Interviewer: A phenylalanine stands out in a loop of our target, right beside another. The protein is a transcription factor zinc-finger domain-containing protein from Paenibacillus, possibly just one domain of it, and the binder is a nanobody.

The target sequence is: MEDKMDFICPVCGYDELKQPPYDEKGNESFDVCLCCGFEFGVDDMLFTFEAYRKEWLSNGAKWFFANIQSDNWSVDDQLKNIEKIKPMYTPYNRRKR

The starting nanobody is: QVQLVESGGGLVQAGGSLRLSCVVSGSYSSSDVLGWYRQAPGKQRELVAAIVSRHQIAYVDSVKGRFTISKDNAKKTVYLQMNSLKPEDTADYFCNLMFRRNLDDQVWGQGTQVTVSS

A model of the two together, with the target as the first chain:
């Protein structure tokens, strides 16, 4: 089963999402990434993942919900997870506008 | 300006239940985070439960299965149903609103004391 790669936030690489940001048909979850704060189905209408990431990094890569931040957390290590994401079902590629 | 007012605290025997209420006045977004935190004497304030979105609820492990957070949007009220209370749940309980767009700008209630006797 290959669905574990869809549990990664495409903005910041947080890899413990409780469900995929977008389902197989591209429907938005409306979940919020607890790390970067990106809301799937809302912020993707206003920002690319890359633009949101750049702003998030420039503000110090702060956790939206810091209560779950691990002691050993590294933004540089987390960002590597983005390379693992299947590109087929991003909102940019699915939205025909 | 947003204000939070807690109620429902009190003294209860171990194994008992309490329901905390927090009335929210003012305007906030459905994507803002409503939550309950607690602070025991000599300890730092810690998360108890939060409603992050309509589909995401977070609990600290020590209360999972015993506490339930919920909200009533029509009454602008967030609840914490606390069951199977233990003496270690004794703390001041605080309602919190965290603005998703401005993480440094949080609103806290005044707190309500919960005391669980053994």
């Amino acid at each position: 089963m290959e669905d574990k790669m869809d549990f990664i936030c495409p903005v910041c690489g947080y890899d413990e999402l409780k469900q995929p940001p977008y389902d197989e048909k591209g429907n938005e979850s409306f979940d919020v990434c607890l790390c970067c704060g990106f809301e799937f189905g809302v912020d993707d209408m206003l920002f690319t993942f890359e633009a949101y990431r750049k702003e998030w990094l420039s503000n110090g890569a702060k956790w939206f919900f810091a209560n779950i931040q691990s002691d050993n957390w590294s933004v540089d290590d987390q960002l590597k997870n983005i390379e693992k994401i299947k590109p087929m079902y991003t909102p940019y590629n699915r939205r025909k506008r | 300006q947003v204000q939070l007012v807690e109620s429902g605290g009190g003294l209860v025997q171990a194994g008992g239940s309490l329901r905390l209420s927090c009335v929210v006045s003012g305007s906030y977004s459905s994507s803002d985070v409503l939550g309950w935190y607690r602070q025991a004497p000599g300890k730092q304030r810690e998360l108890v439960a939060a409603i992050v979105s309509r589909h995401q609820i977070a609990y600290v492990d020590s209360v999972k299965g015993r506490f339930t957070i919920s909200k009533d949007n029509a009454k602008k009220t967030v609840y914490l149903q606390m069951n199977s209370l233990k003496p270690e749940d004794t703390a001041d309980y605080f309602c919190n609103l965290m603005f998703r767009r401005n993480l440094d700008d949080q609103v806290w209630g005044q707190g309500t004391q919960v005391t669980v006797s053994s």

How should we read the results?

Designer: Every structure and binding effect here is a prediction, and none is measured. Each design is made from the running best and compared with it. Numbering is sequential along each chain, with no antibody scheme.

Interviewer: What does S53I do in the binder's CDR2 loop?

Designer: The starting nanobody has no reliable placement on the target, so the serine has no contacts to name. The substitution is predicted to be harmful. It trades a small hydroxyl side chain for a larger hydrocarbon, but the placement stays uncertain and offers no explanation.

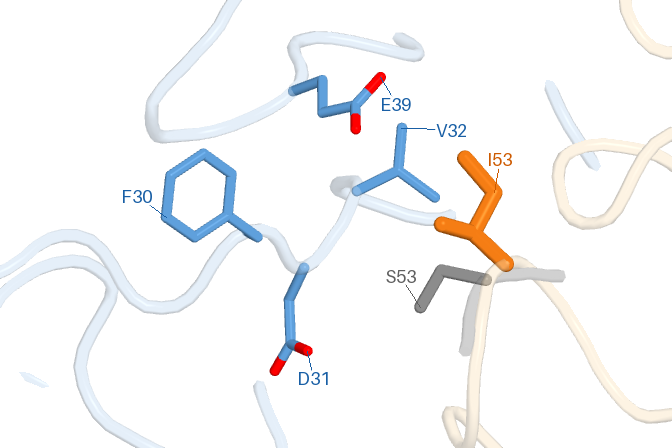
Binder substitution S53I is shown with target F30, D31, V32 and E39, with the old side chain gray, the new one orange and target residues blue. Throughout, dashed lines are the polar contacts of just the one model drawn; the discussion ignores those that don't recur across predictions.

Interviewer: And Q56M, in the same loop?

Designer: The glutamine's partners are equally uncertain, and the predicted effect is negative. Methionine has similar reach but lacks the hydrogen-bonding amide. That loss may matter, though there is no dependable complex to show it.

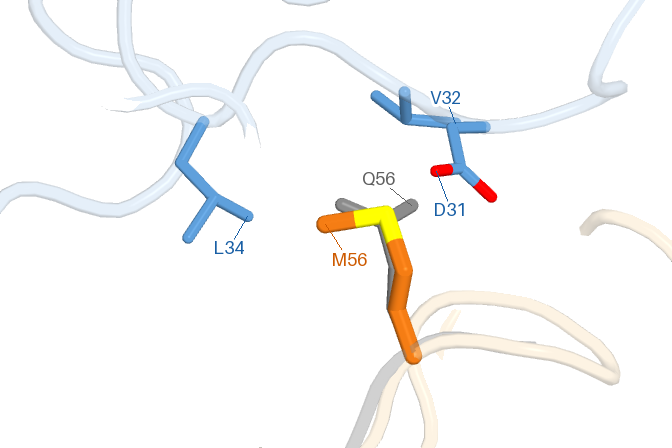
Binder Q56M is shown with target D31, V32 and L34.

Interviewer: What about S31W in CDR1 together with S53L?

Designer: Neither serine has an assignable contact. The pair is predicted to be harmful. Adding hydrophobic bulk to both loops leaves the binding mode unresolved, and the effects of the two substitutions cannot be separated.

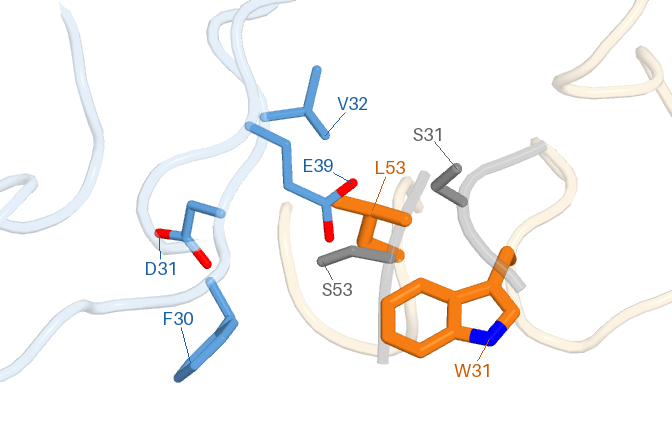
Binder S31W and S53L appear with target F30, D31, V32 and E39.

Interviewer: How does V52E fare in CDR2?

Designer: What the valine touches is unknown. Replacing it has a negative predicted effect, so the starting nanobody remains the running best. Glutamate brings a charge that is costly to bury, but without a trustworthy placement that reason is only a guess.

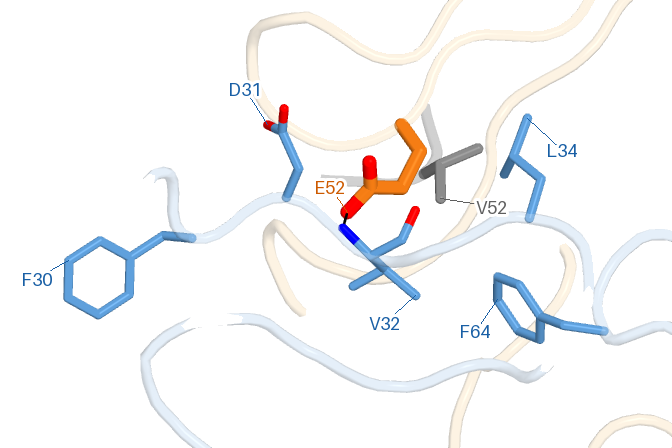
Binder V52E is drawn with target F30, D31, V32, L34 and F64.

Interviewer: Suppose CDR2 takes V52I and H55R together.

Designer: Neither the valine nor the histidine has defined partners. This pair is predicted to be helpful, and both substitutions enter the running best. The nanobody now has a credible position, with its I52 against target L34 and F65 and its R55 hydrogen-bonded to the backbone of target S29. Isoleucine's extra carbon may fill a hydrophobic patch, and arginine's length may bring the backbone within reach, but neither can be credited alone.

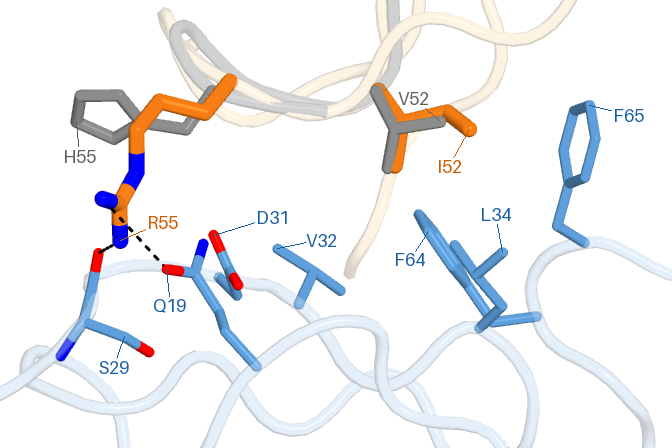
Binder V52I and H55R are shown with target residues including S29, L34 and F65.

Interviewer: What happens with A58I, further along CDR2?

Designer: The alanine rests against target F65. The predicted effect is positive, and A58I is carried forward. Isoleucine keeps that contact and also reaches target L34, so it probably buries more of the nonpolar patch that binder I52 touches.

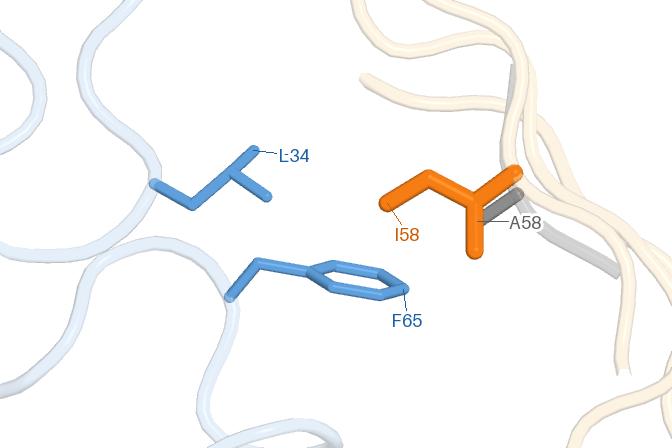
Binder A58I appears with target L34 and F65.

Interviewer: Over in CDR3, what does R100I do?

Designer: The arginine lies against target V32 and F64, hydrogen-bonds to the backbone of target G37, and forms salt bridges with target E39 and D43. Replacing it is predicted to be harmful. Isoleucine retains the packing but none of the polar interactions. This acidic part of the target seems to suit arginine's combination of a hydrocarbon stem and a positively charged tip.

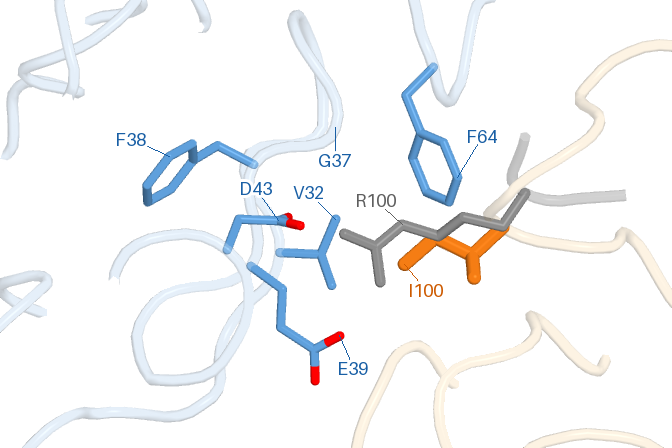
Binder R100I is drawn with target V32, G37, E39, D43 and F64.

Interviewer: And an aromatic ring in CDR2, with S53F?

Designer: The serine only grazes target F30. Here the predicted effect is negative. Phenylalanine merely brushes target F30 and E39, and although binder V33 gains contact with target F65, binder I52 loses both target L34 and F65. The ring may displace the loop while finding little to pack against itself.

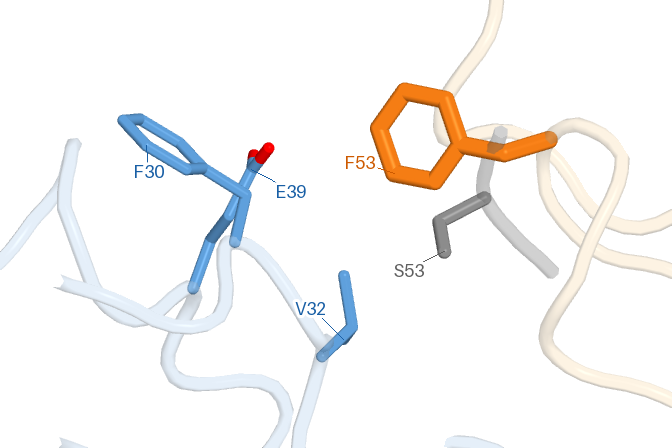
Binder S53F is shown with target F30, V32 and E39.

Interviewer: What about Q56Y?

Designer: In the running best, the glutamine sits against target D31 and V32 and hydrogen-bonds to the latter's backbone. The substitution is predicted to be very harmful, and the nanobody no longer has a reliable placement. A plausible reading is that a rigid, bulky ring cannot stand in for a flexible amide so close to the target's main chain.

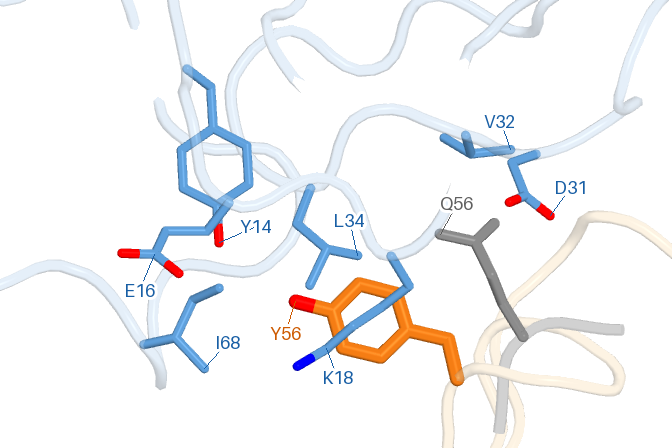
Binder Q56Y appears with target residues including K18, D31, V32 and L34.

Interviewer: How does its neighbour respond to R55T?

Designer: The arginine has its hydrogen bond to the backbone of target S29. Threonine is predicted to be harmless, with no clear gain, so the running best keeps arginine. The new residue hydrogen-bonds to target D31 instead, and one polar contact may simply compensate for the other.

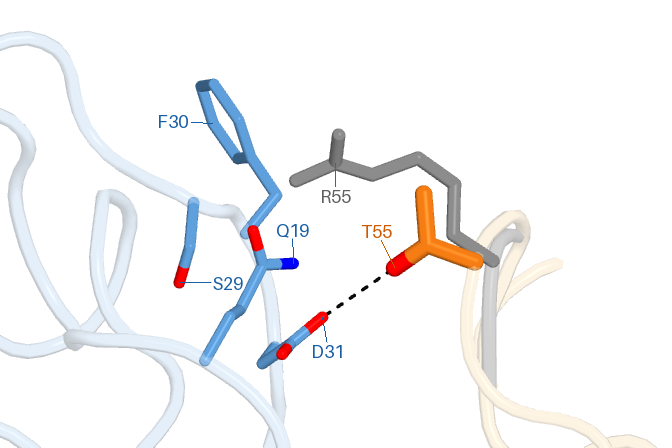
Binder R55T is drawn with target Q19, S29, F30 and D31.

Interviewer: What comes of L103Y in CDR3?

Designer: The leucine leans on target F64. The predicted effect is neutral, and the substitution is not kept. Tyrosine contacts target W63 and F64 and hydrogen-bonds to the backbone of target C36, but binder M98 loses its contact with target F65. The gains and the loss may cancel, which is a reason to look beyond the substituted residue.

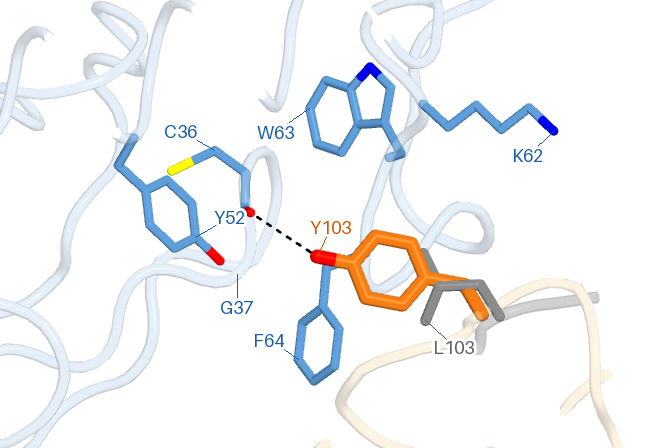
Binder L103Y is shown with target residues including C36, W63 and F64.

Interviewer: What if Q56L and I58W come together?

Designer: The glutamine touches target D31 and V32, bonding to the V32 backbone, while the isoleucine spans target L34 and F65. Together the substitutions are predicted to be harmful. Leucine meets target K18 and L34 without the backbone bond, and tryptophan keeps only target F65. Binder S31 gains a hydrogen bond to target E39, but binder Y37 loses one to target N67, and binder M98 leaves target F65. The interface appears to shift, and either substitution could be responsible.

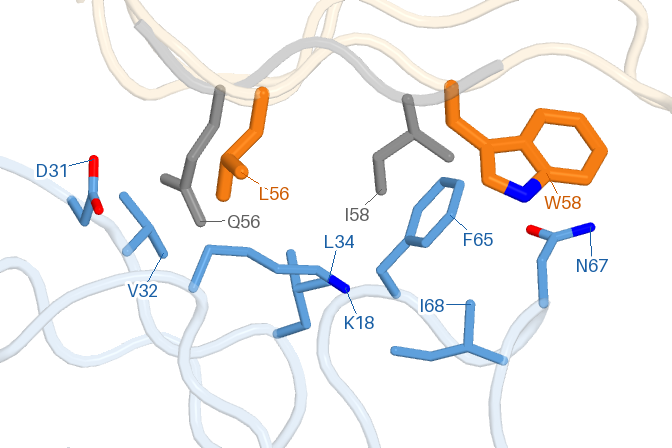
Binder Q56L and I58W appear with target K18, D31, V32, L34, F65 and N67.

Interviewer: And a proline in CDR3, L103P?

Designer: The leucine's partner is again target F64. Proline is predicted to be helpful and joins the running best. It touches that same ring, so the contacts do not explain the gain. Because proline restricts the backbone, it might hold the loop in a suitable shape in a way that leucine and tyrosine do not.

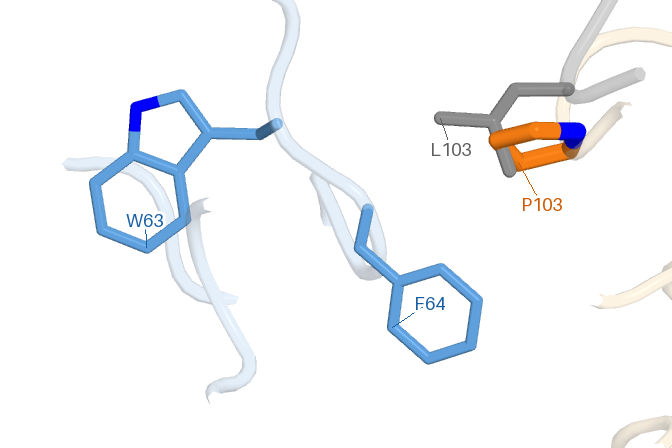
Binder L103P is drawn with target W63 and F64.

Interviewer: What does S53T do?

Designer: The serine now makes glancing contact with target F30 and D31. The predicted effect is positive, so threonine is carried forward. It only skims target F30 and V32, which leaves the reason unclear. Threonine adds a methyl group while keeping the hydroxyl that isoleucine, leucine and phenylalanine lack, so a compact polar residue may suit this part of the loop.

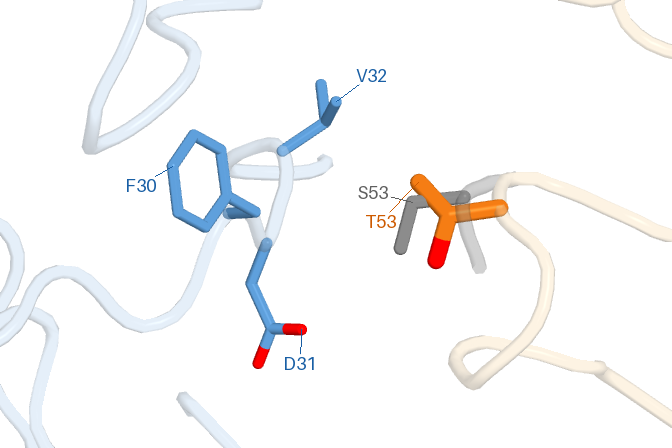
Binder S53T is shown with target F30, D31 and V32.

Interviewer: How about I58S?

Designer: The isoleucine covers target L34 and F65, and exchanging it for serine is predicted to be harmful. Serine retains only target F65, as alanine and tryptophan do in their designs. That pattern suggests isoleucine's value lies in meeting both hydrophobic partners at once.

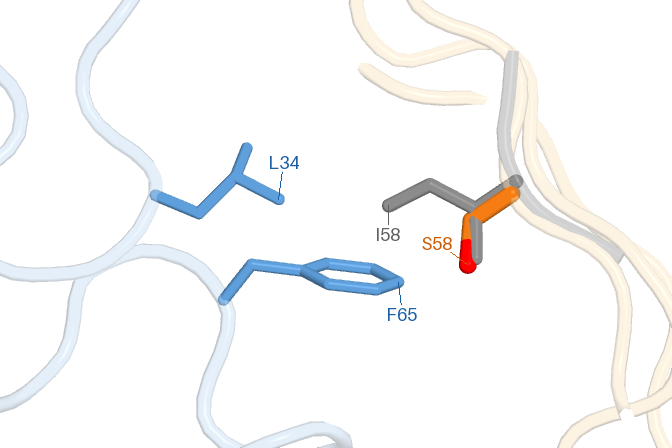
Binder I58S appears with target L34 and F65.

Interviewer: What happens with A50P in CDR2 plus D104N in CDR3?

Designer: The alanine touches target F65, and the aspartate forms a salt bridge with target K62. The predicted effect is strongly negative. Proline still meets target F65, but the uncharged asparagine hardly reaches target K62, and binder L47 loses contact with target N67. The cause could be the missing charge pair, distortion from proline, whose backbone cannot donate a hydrogen bond, or both.

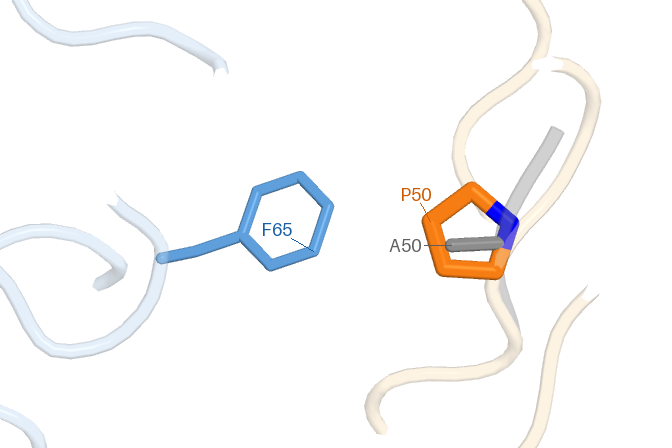
Binder A50P is drawn with target F65.

Interviewer: And D32N, in the binder's CDR1?

Designer: This aspartate has no consistent partner on the target. The substitution is predicted to be harmless, and the running best stays as it is. Asparagine finds no lasting contact either, so the charge here probably matters little to the interface.

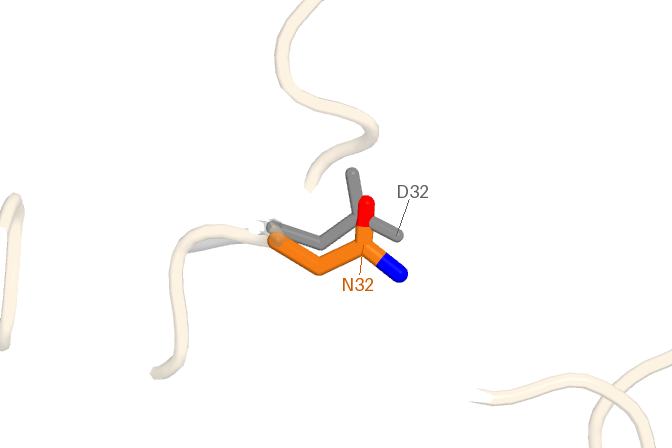
Binder D32N is shown with no target residue near enough to draw.

Interviewer: What about reversing a charge in CDR2 with R54E?

Designer: The arginine makes no persistent contact with the target. The reversal has a neutral predicted effect and is not adopted. Glutamate is similarly unengaged, which suggests that even a residue flanked by interface positions can have little role in recognition.

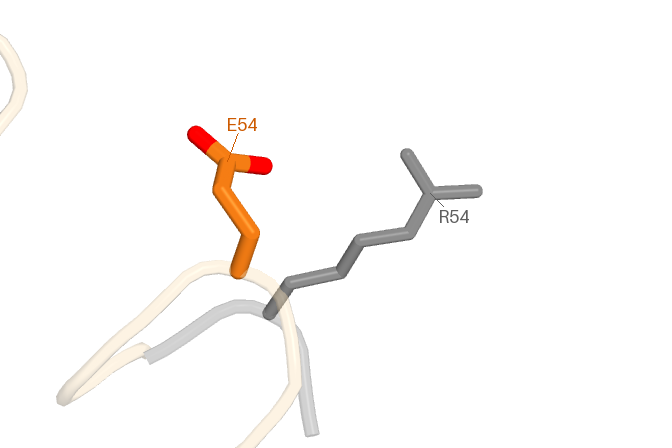
Binder R54E appears with no target residue close enough to include.

Interviewer: Which design comes out best overall?

Designer: The one carrying V52I, S53T, H55R, A58I and L103P. Their combined predicted effect is strongly positive relative to the start, and the interface is modelled with confidence.

Its sequence is: QVQLVESGGGLVQAGGSLRLSCVVSGSYSSSDVLGWYRQAPGKQRELVAAIITRRQIIYVDSVKGRFTISKDNAKKTVYLQMNSLKPEDTADYFCNLMFRRNPDDQVWGQGTQVTVSS

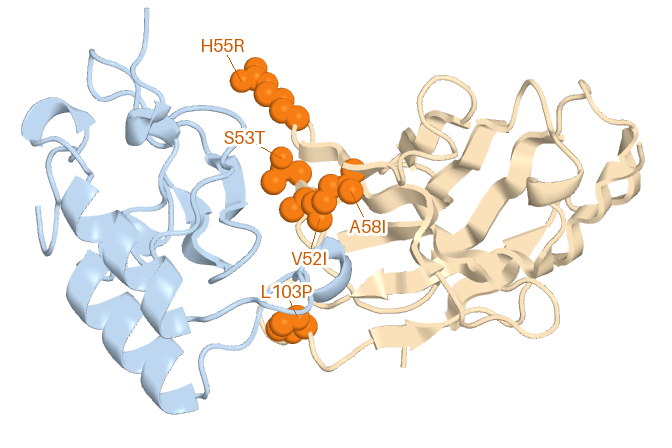
The whole final complex is shown with the target pale blue, the binder pale orange and the side chains that differ from the start as orange spheres.

Interviewer: So what does this target want from a binder?

Designer: The predictions favor hydrophobic cover for target L34, F64 and F65. Isoleucines at binder positions 52 and 58 each span target L34 and F65, while binder L47, A50 and M98 also meet target F65. Binder V33, M98 and P103 lie against target F64, with proline preferred to leucine or tyrosine at 103.

Around that patch, they favor matched polar groups. Binder Q56 bonds to the backbone of target V32, and binder R100 pairs with target E39 and D43. The model also pairs binder R101 with target D43 and binder D104 with target K62, and hydrogen-bonds the binder's framework Y37 to target N67. Threonine is the preferred residue among those tried at binder position 53, while binder positions 32, 54 and 55 tolerate the polar alternatives tried.

On the binder, the predictions argue against large hydrophobic residues at 53, glutamate at 52, a small side chain at 58, giving up the amide at 56 or the charge at 100, and combining proline at 50 with the loss of the acid at 104.